# Fitting a minibinder to a family 28 glycosyl transferase

The surface this binder covers, on a family 28 glycosyl transferase from Nocardioides, is mostly helical, with nonpolar side chains lying among arginines and acidic residues. The 88-residue minibinder meets it with helices 1 and 2. All structures and outcomes here are computed rather than measured, so they may be mistaken.

Target sequence: MSAPLVVAMVGTDHHPFDRLVGWLDRLAASLGPRAEIVVQHGHSVRPQVASGVEFVDQEQLTDLLDRAAVVVCHGGPGTIMDARRAGHVPVCVPRDPSRGEHVDAHQERFAAVVEDAGVVRLATDFPALADQVAATLRARGPQADVTEIEAAAEESAARFARQIDPVVGRPVRRVRSVRRALLSRVAR

Starting binder: SEDEEENEEDLSALEYLLDITRFFIVLTKGIIKRIEKRLKESKDEEERKRLERRLDRLEEILDSLQSYEMYLEEAIDEIKEEMKEEKQ

Backbone model:
Amino acid sequence: MSAPLVVAMVGTDHHPFDRLVGWLDRLAASLGPRAEIVVQHGHSVRPQVASGVEFVDQEQLTDLLDRAAVVVCHGGPGTIMDARRAGHVPVCVPRDPSRGEHVDAHQERFAAVVEDAGVVRLATDFPALADQVAATLRARGPQADVTEIEAAAEESAARFARQIDPVVGRPVRRVRSVRRALLSRVAR
Amino acid sequence: SEDEEENEEDLSALEYLLDITRFFIVLTKGIIKRIEKRLKESKDEEERKRLERRLDRLEEILDSLQSYEMYLEEAIDEIKEEMKEEKQ
């Protein structure tokens, strides 16, 4: 009987996200044989307890996500989209600029949008990460309720679509000005 | 220069908005597929009416998102052309 797989995508950014790798090692030690954790760590430190893969190609990524019981990711929209495309609601650990972690301001705003929509489960500290992973592992059974997550996502998609309707068809020069206002409303 | 920095910030922001738009497109298409499957299986007339109304709303959302995607792609291309002209 093989343990369920936790796949963590720390990202390929040249700026390390070593805090997340460290949290994943703590989680791996805590779960022991109850789960296998595989970390795609890129330019971050190699995990000491969890299994590490520096980078993955698309075929490897697809295979990992298809096999995963739980996906953990950083706040990048591409990674979140990959997880959602594979049918996961990922546990998302955003970078924290107050800790000196490099974060693109647009990635911060994207995380707020997907949190508001309920499309990801945010974890901003280690206890939250551990709780969300454990809850997701349990939800693979009959306690899963994807319907509420989908309803929240539908509402957020509708809200976003209504915000963009006034912009469509305007000249590009005006899009720059309206873009700033739209980003403010979406991130709100 | 300030103009180059402003164009790079604008490009980055538009590409971020495009990523968000594409995210919602994928999400919306997935929900539509699940509703279409349930419609094939449902024999309850009231459930079918609810699902059809929900599908209509989602199709409208998808149309808006796809229009915005095309708009953002064009805007990004125009900024990239401006950046190339500034470097001549």

Each design edits the running best, which is initially the starting binder.

## 1. Ala13Ile and Tyr16Arg

On binder helix 1, Ala13 touches target Arg179, while Tyr16 rests against target His106, Arg109, Phe110 and Leu183. Might this variant be expected to bind more poorly?

Prediction: Yes, poorer binding is expected. No reliable pose emerges, but Arg16 may be repelled by target Arg109.

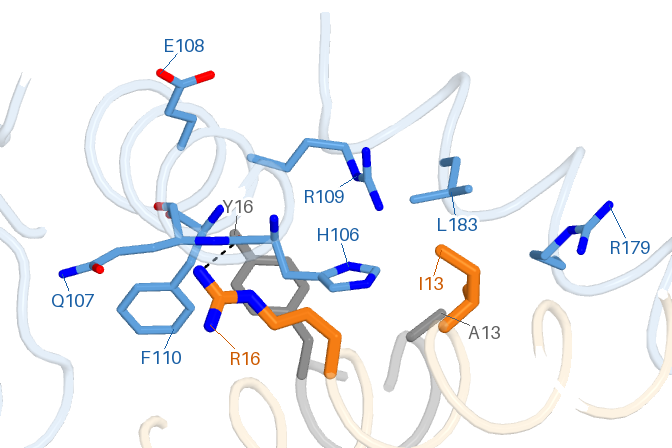
Tyr16Arg and Ala13Ile near target His106, Arg109, Phe110 and Arg179, with old side chains gray, new ones orange and target residues blue. Throughout, dashed lines are the polar contacts of just the one model drawn; the text counts only contacts that most of the models share.

## 2. Asp10Arg and Tyr71Leu

Binder Asp10 forms salt bridges with target Arg176 and Arg179; Tyr71, on helix 2, touches target Val167 and Val175. How does this design fare against the running best?

Prediction: It fares worse. Its placement is uncertain, though reversing a charge beside arginines plausibly turns attraction into repulsion.

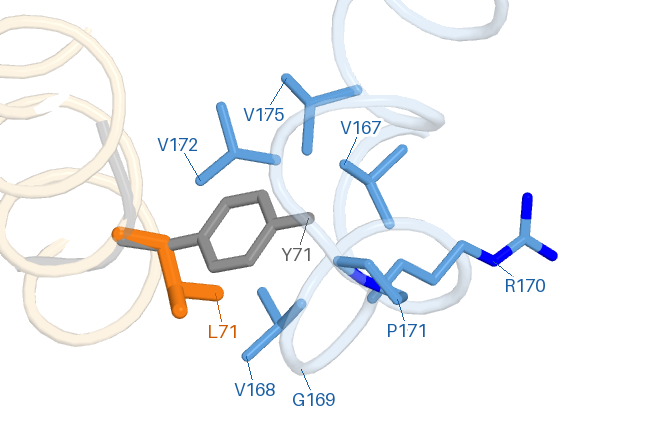
Tyr71Leu, laid onto the earlier pose, near target Val167 and Val175.

## 3. Asp10Trp and Phe23Gln

Binder Asp10 pairs with those same arginines, and Phe23 nestles among target Ile80, Met81, Arg84, Phe110, Val114 and Val119. Do these edits sacrifice binding strength?

Prediction: Yes, predicted strength falls. With no dependable pose, lost salt bridges and a polar amide in greasy surroundings are both possible causes.

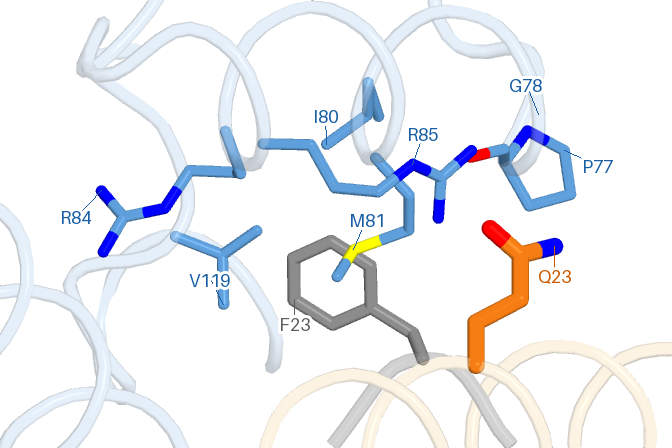
Phe23Gln near target Ile80, Met81 and Arg84.

## 4. Leu14Ile and Ile31Glu

On helix 1, Leu14 grazes target Val175 and Ile31 leans on target Glu154. Should we expect weaker binding?

Prediction: Yes, weaker binding is expected. The contacts are unresolved, but Glu31 would probably bring like charges together.

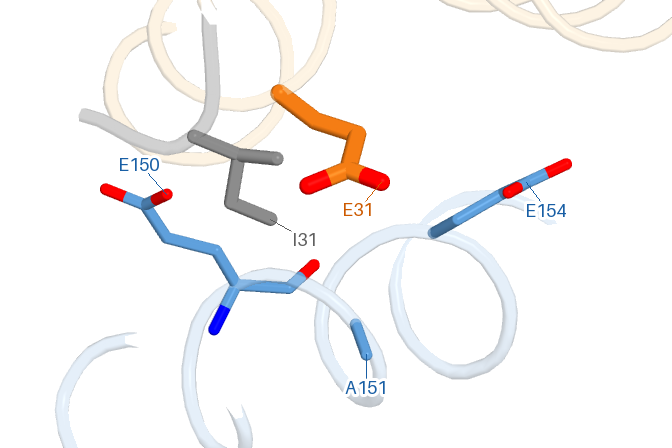
Ile31Glu near target Glu150 and Glu154.

## 5. Leu58Trp and Glu82Lys

On helix 2, Leu58 touches target Glu154 and Glu82 forms a salt bridge with target Arg176. How does this variant compare?

Prediction: It does worse, leaving the starting binder as the running best. It finds no clear pose; tryptophan may be too bulky, or lysine may repel the arginine.

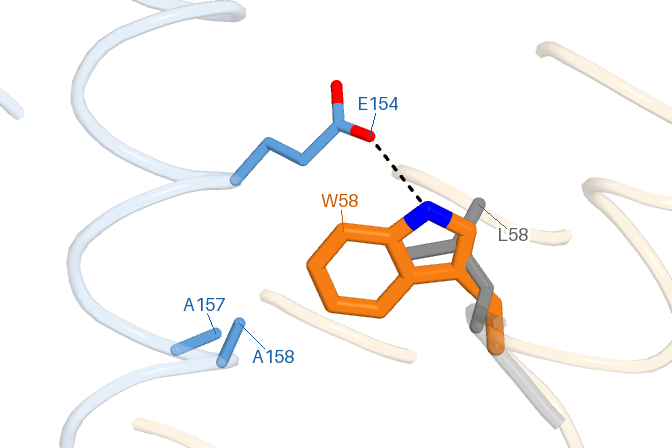
Leu58Trp near target Glu154, Ala157 and Ala158.

## 6. Ile20Val and Ser64Arg

Binder Ile20 sits against target Phe110 and Phe160, and Ser64 hydrogen-bonds to target Asp165. Do the edits cost binding strength?

Prediction: No, computed strength is about the same, and neither is kept. Val20 retains its aromatic partners, while Arg64 touches target Ala161 and forms a salt bridge with Asp165. The cost of shedding water may offset that bridge.

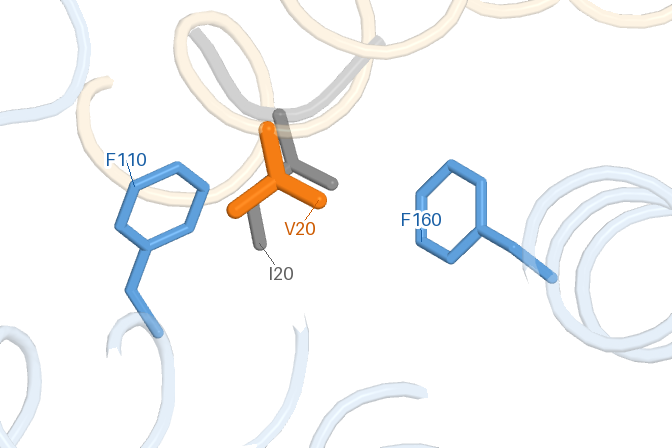
Ile20Val beside target Phe110 and Phe160.

## 7. Tyr16Gly and Leu58Asn

Binder Tyr16 contacts target His106, Arg109, Phe110 and Leu183, and Leu58 meets target Glu154. Might binding suffer?

Prediction: No, better binding is expected, and this becomes the running best. Gly16 only brushes target His106, while Asn58 hydrogen-bonds to target Glu154. An amide probably suits that acid better than a large hydrophobic group does. Removing the tyrosine may also let helix 1 settle differently, as binder Asp19 now reaches target Phe110.

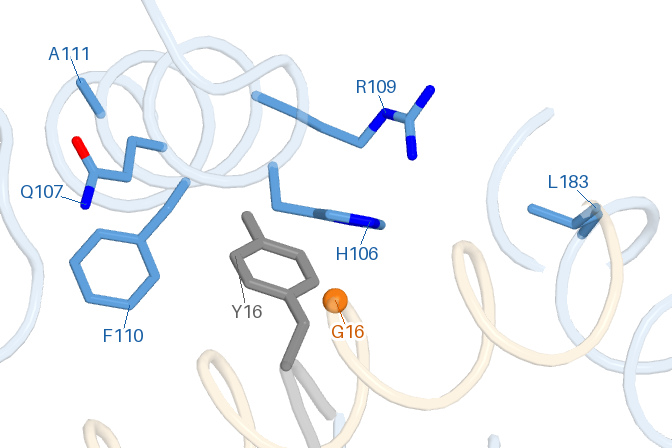
Tyr16Gly near target His106, Arg109 and Phe110.

## 8. Asp19Gly and Arg57Leu

Binder Asp19 touches target Pro77 and Phe110, and Arg57 forms a salt bridge with target Glu154. How does this pair fare?

Prediction: It fares worse. No trustworthy pose results, but leucine cannot keep the bridge, and another glycine may loosen helix 1.

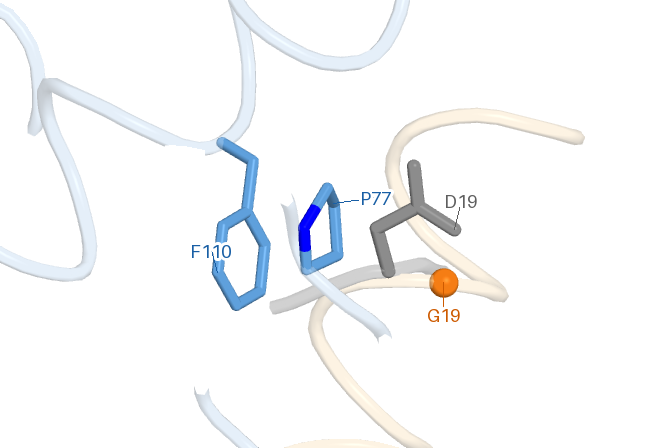
Asp19Gly beside target Pro77 and Phe110.

## 9. Phe23Tyr and Ile31His

Binder Phe23 occupies the largely nonpolar patch around target Met81 and Phe110, while Ile31 touches target Glu154. Is binding strength sacrificed?

Prediction: Yes, predicted strength drops sharply. The pose is uncertain. Burying tyrosine's hydroxyl could be costly, although His31 may share the blame.

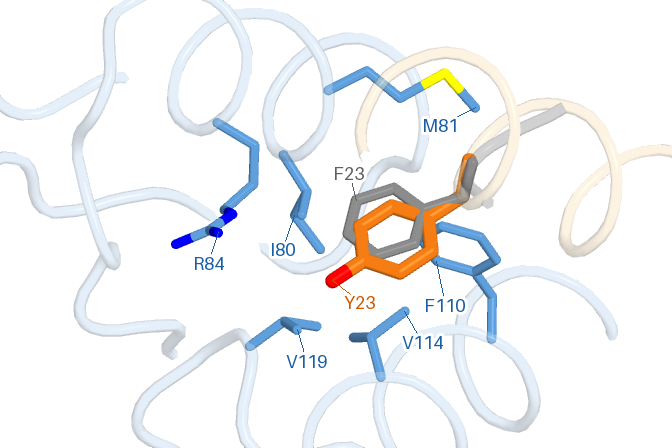
Phe23Tyr, laid onto the earlier pose, among target Met81, Phe110, Val114 and Val119.

## 10. Asp10Asn and Glu74Ser

Binder Asp10 touches target Arg176 and pairs with Arg179; Glu74 skims target Val172. Might this design bind less well?

Prediction: No, similar binding is expected, and the running best stays. Asn10 hydrogen-bonds to target Arg179, perhaps standing in for the salt bridge, while Ser74 makes no lasting contact.

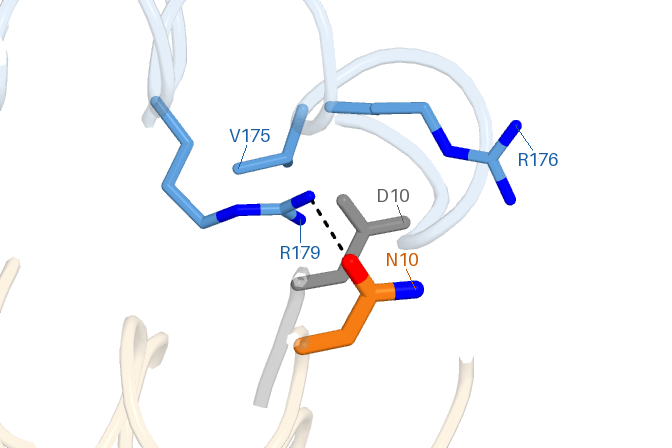
Asp10Asn near target Arg176 and Arg179.

## 11. Ala13Phe and Ile20Val

Binder Ala13 touches target Arg179, and Ile20 now lies against target Val113 and Phe160. How does this design compare with the running best?

Prediction: It fares better, and both edits carry forward. The pose shifts: Phe13 reaches target Arg109, Phe110, Leu183 and Val186, and Val20 meets target Met81, Phe110 and Phe160. Binder Asp19 gains a salt bridge with target Arg85. The ring plausibly covers surface that alanine cannot, though valine may help the repositioning.

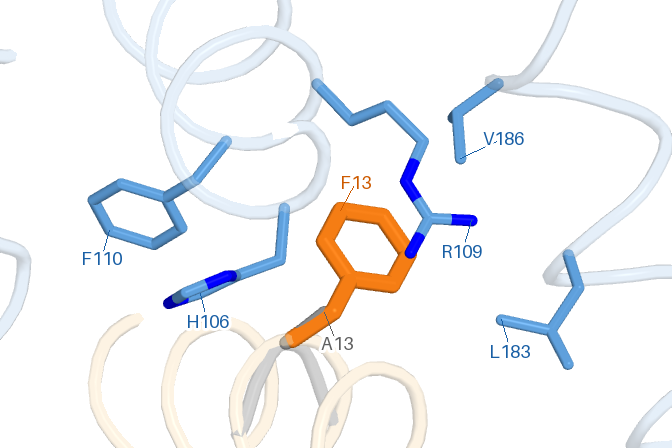
Ala13Phe, with the old binder laid onto the new pose, near target Arg109, Phe110, Leu183 and Val186.

## 12. Phe24Ile and Ile31Phe

Binder Phe24 lies across target Val119, Ser156, Ala157 and Phe160; Ile31 still touches target Glu154. Do these edits give up strength?

Prediction: Yes, modelled binding is far weaker. Ile24 keeps only target Ala157 and Phe160, while Phe31 touches target Ala153 and Glu154. Binder Asn58 loses its hydrogen bond, and Arg54 its bridge to target Glu150. A gap at position 24 or crowding at 31 could be responsible.

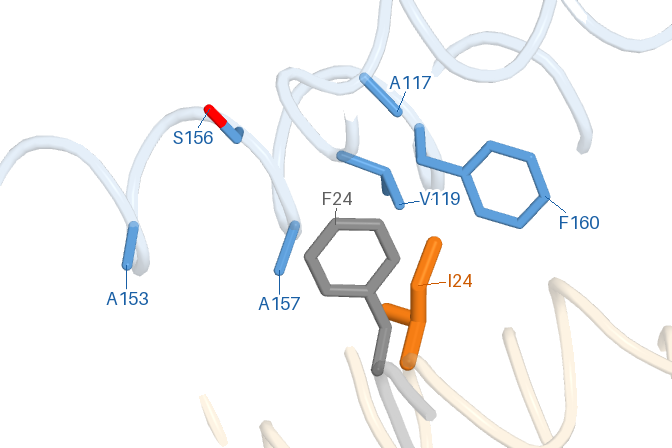
Phe24Ile near target Val119, Ser156, Ala157 and Phe160.

## 13. Ser12His and Ile61Tyr

Binder Ser12 touches target His106, and Ile61 covers target Ala157 and Ala158. Is poorer binding likely?

Prediction: Yes, poorer binding is expected. His12 meets target Pro77 instead, Tyr61 lies on target Ala158 and Ala161, and binder Arg57 loses its bridge to target Glu154. Tyrosine may be too large for this close approach between helices.

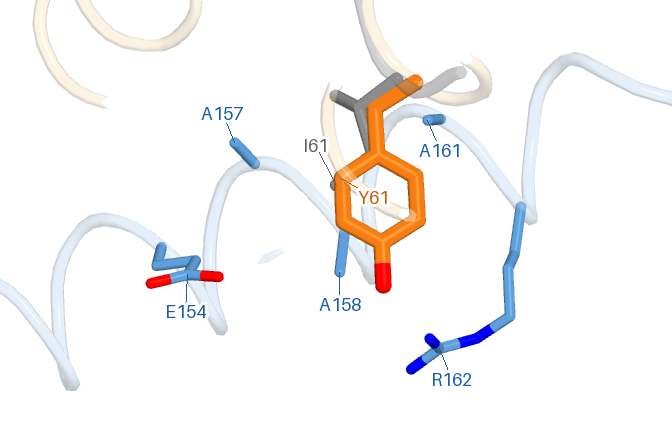
Ile61Tyr near target Ala157, Ala158 and Ala161.

## 14. Leu17Tyr and Tyr71Val

Binder Leu17 tucks against target Phe110, Val113 and Phe160, while Tyr71 now touches target Val178. How does this variant do?

Prediction: It does far worse. In a shifted pose, Tyr17 meets target Phe160 and Ile164, and Val71 meets target Val168. Binder Phe13 leaves target Phe110, and Asp19 loses its bridge to target Arg85, suggesting that the larger residue at 17 displaces helix 1.

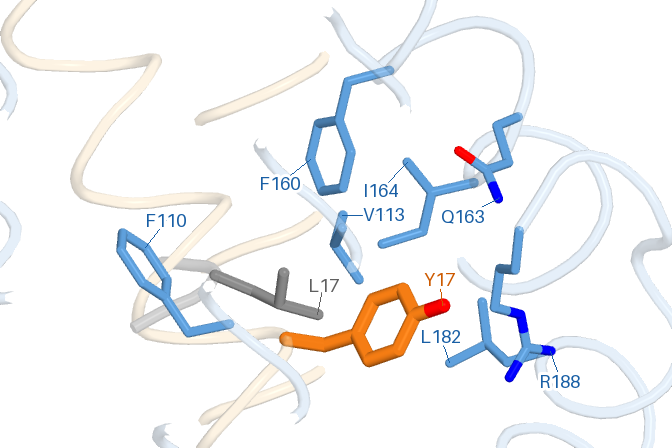
Leu17Tyr near target Phe110, Val113, Phe160 and Ile164.

## 15. Leu27Val and Tyr71Arg

Binder Leu27 rests on target Ala153, and Tyr71 on target Val178. Does this pair sacrifice strength?

Prediction: No, predicted strength improves, making this the running best. Val27 scarcely reaches target Ala153, while Arg71 lies against target Val168 and hydrogen-bonds to its backbone. Arginine's long stem and polar tip may explain the gain, although the edits are not tested separately.

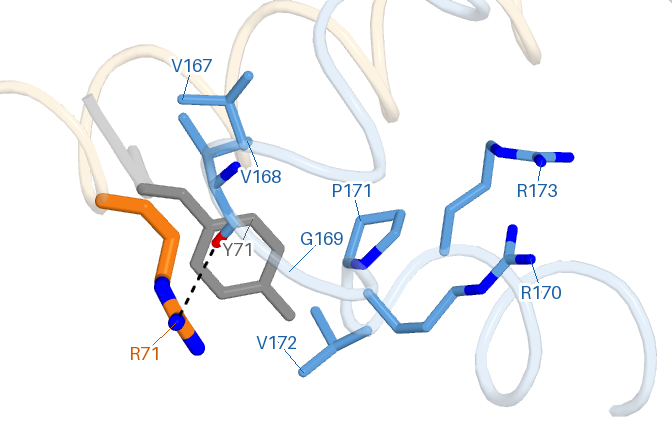
Tyr71Arg near target Val167, Val168 and Gly169.

## 16. Phe13Tyr and Thr28Met

Binder Phe13 contacts target Arg109, Phe110 and Val113, and Thr28 just brushes target Ala157. Might the variant bind more poorly?

Prediction: No, it is expected to bind better, and both edits stay. Tyr13 meets target His106, Arg109 and Phe110, while Met28 settles onto target Ala157. Binder Glu9 gains hydrogen bonds to target His106. These and the fuller packing may outweigh its new proximity to the like-charged target Asp104.

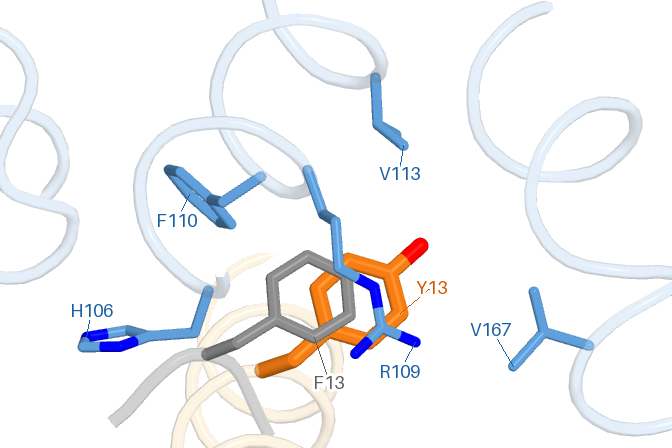
Phe13Tyr near target His106, Arg109 and Phe110.

## 17. Glu9His and Thr21Tyr

Binder Glu9 hydrogen-bonds to the side chain and backbone of target His106; Thr21 lightly touches target Phe160 and Ile164. How does this design fare?

Prediction: It fares far worse. His9 hardly contacts target His106, while Tyr21 rests on target Phe160 and hydrogen-bonds to its backbone. The pose shifts, breaking binder Asp10's bridge to target Arg109 and binder Tyr68's hydrogen bond to target Asp165. Lost anchoring, added bulk or both may be the cause.

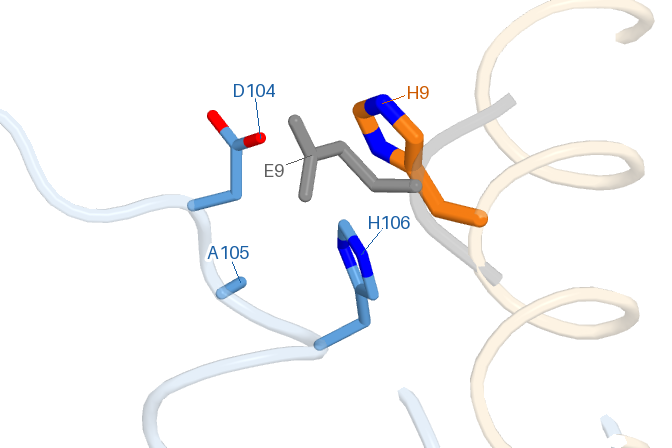
Glu9His near target Asp104, Ala105 and His106.

## The overall best

Design 16 comes out on top, with far better predicted binding than the start and a confidently modelled interface. It carries Ala13Tyr, Tyr16Gly, Ile20Val, Leu27Val, Thr28Met, Leu58Asn and Tyr71Arg.

Final binder: SEDEEENEEDLSYLEGLLDVTRFFIVVMKGIIKRIEKRLKESKDEEERKRLERRLDRNEEILDSLQSYEMRLEEAIDEIKEEMKEEKQ

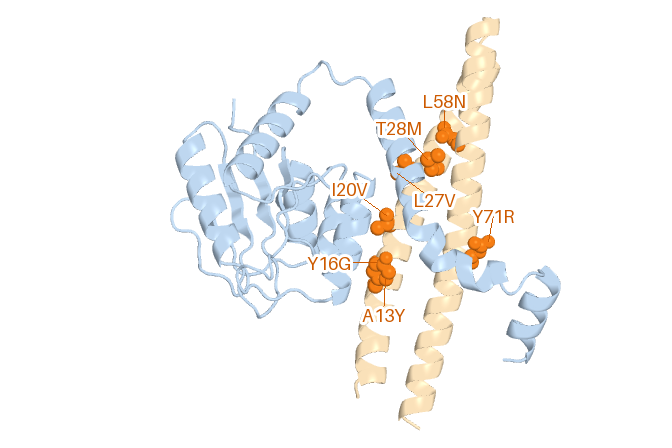
The whole complex, with the target pale blue, the binder pale orange and side chains that differ from the start as orange spheres.

## What this target wants

The predictions favor a nonpolar center. Binder Leu17, Val20, Phe24 and Leu65 gather around target Phe160, binder Phe23 covers target Met81, and binder Met28 and Ile61 cover target Ala157. An aromatic ring at binder position 13 suits target Arg109 and Phe110, while positions 16 and 27 tolerate smaller residues.

At the rim, they favor complementary polar groups: binder Glu9 for target His106, binder Asp19 for target Arg85, and binder Arg71 for the backbone of target Val168. Binder Arg34, Arg54, Arg57 and Asn58 face the acidic patch of target Glu150 and Glu154.

Because the edits come in pairs, the warnings are tentative. The predictions favor avoiding polar groups at binder position 23, a smaller side chain at 24, replacements for Ile31, bulky rings at 17, 21, 58 and 61, and charge reversals that break salt bridges.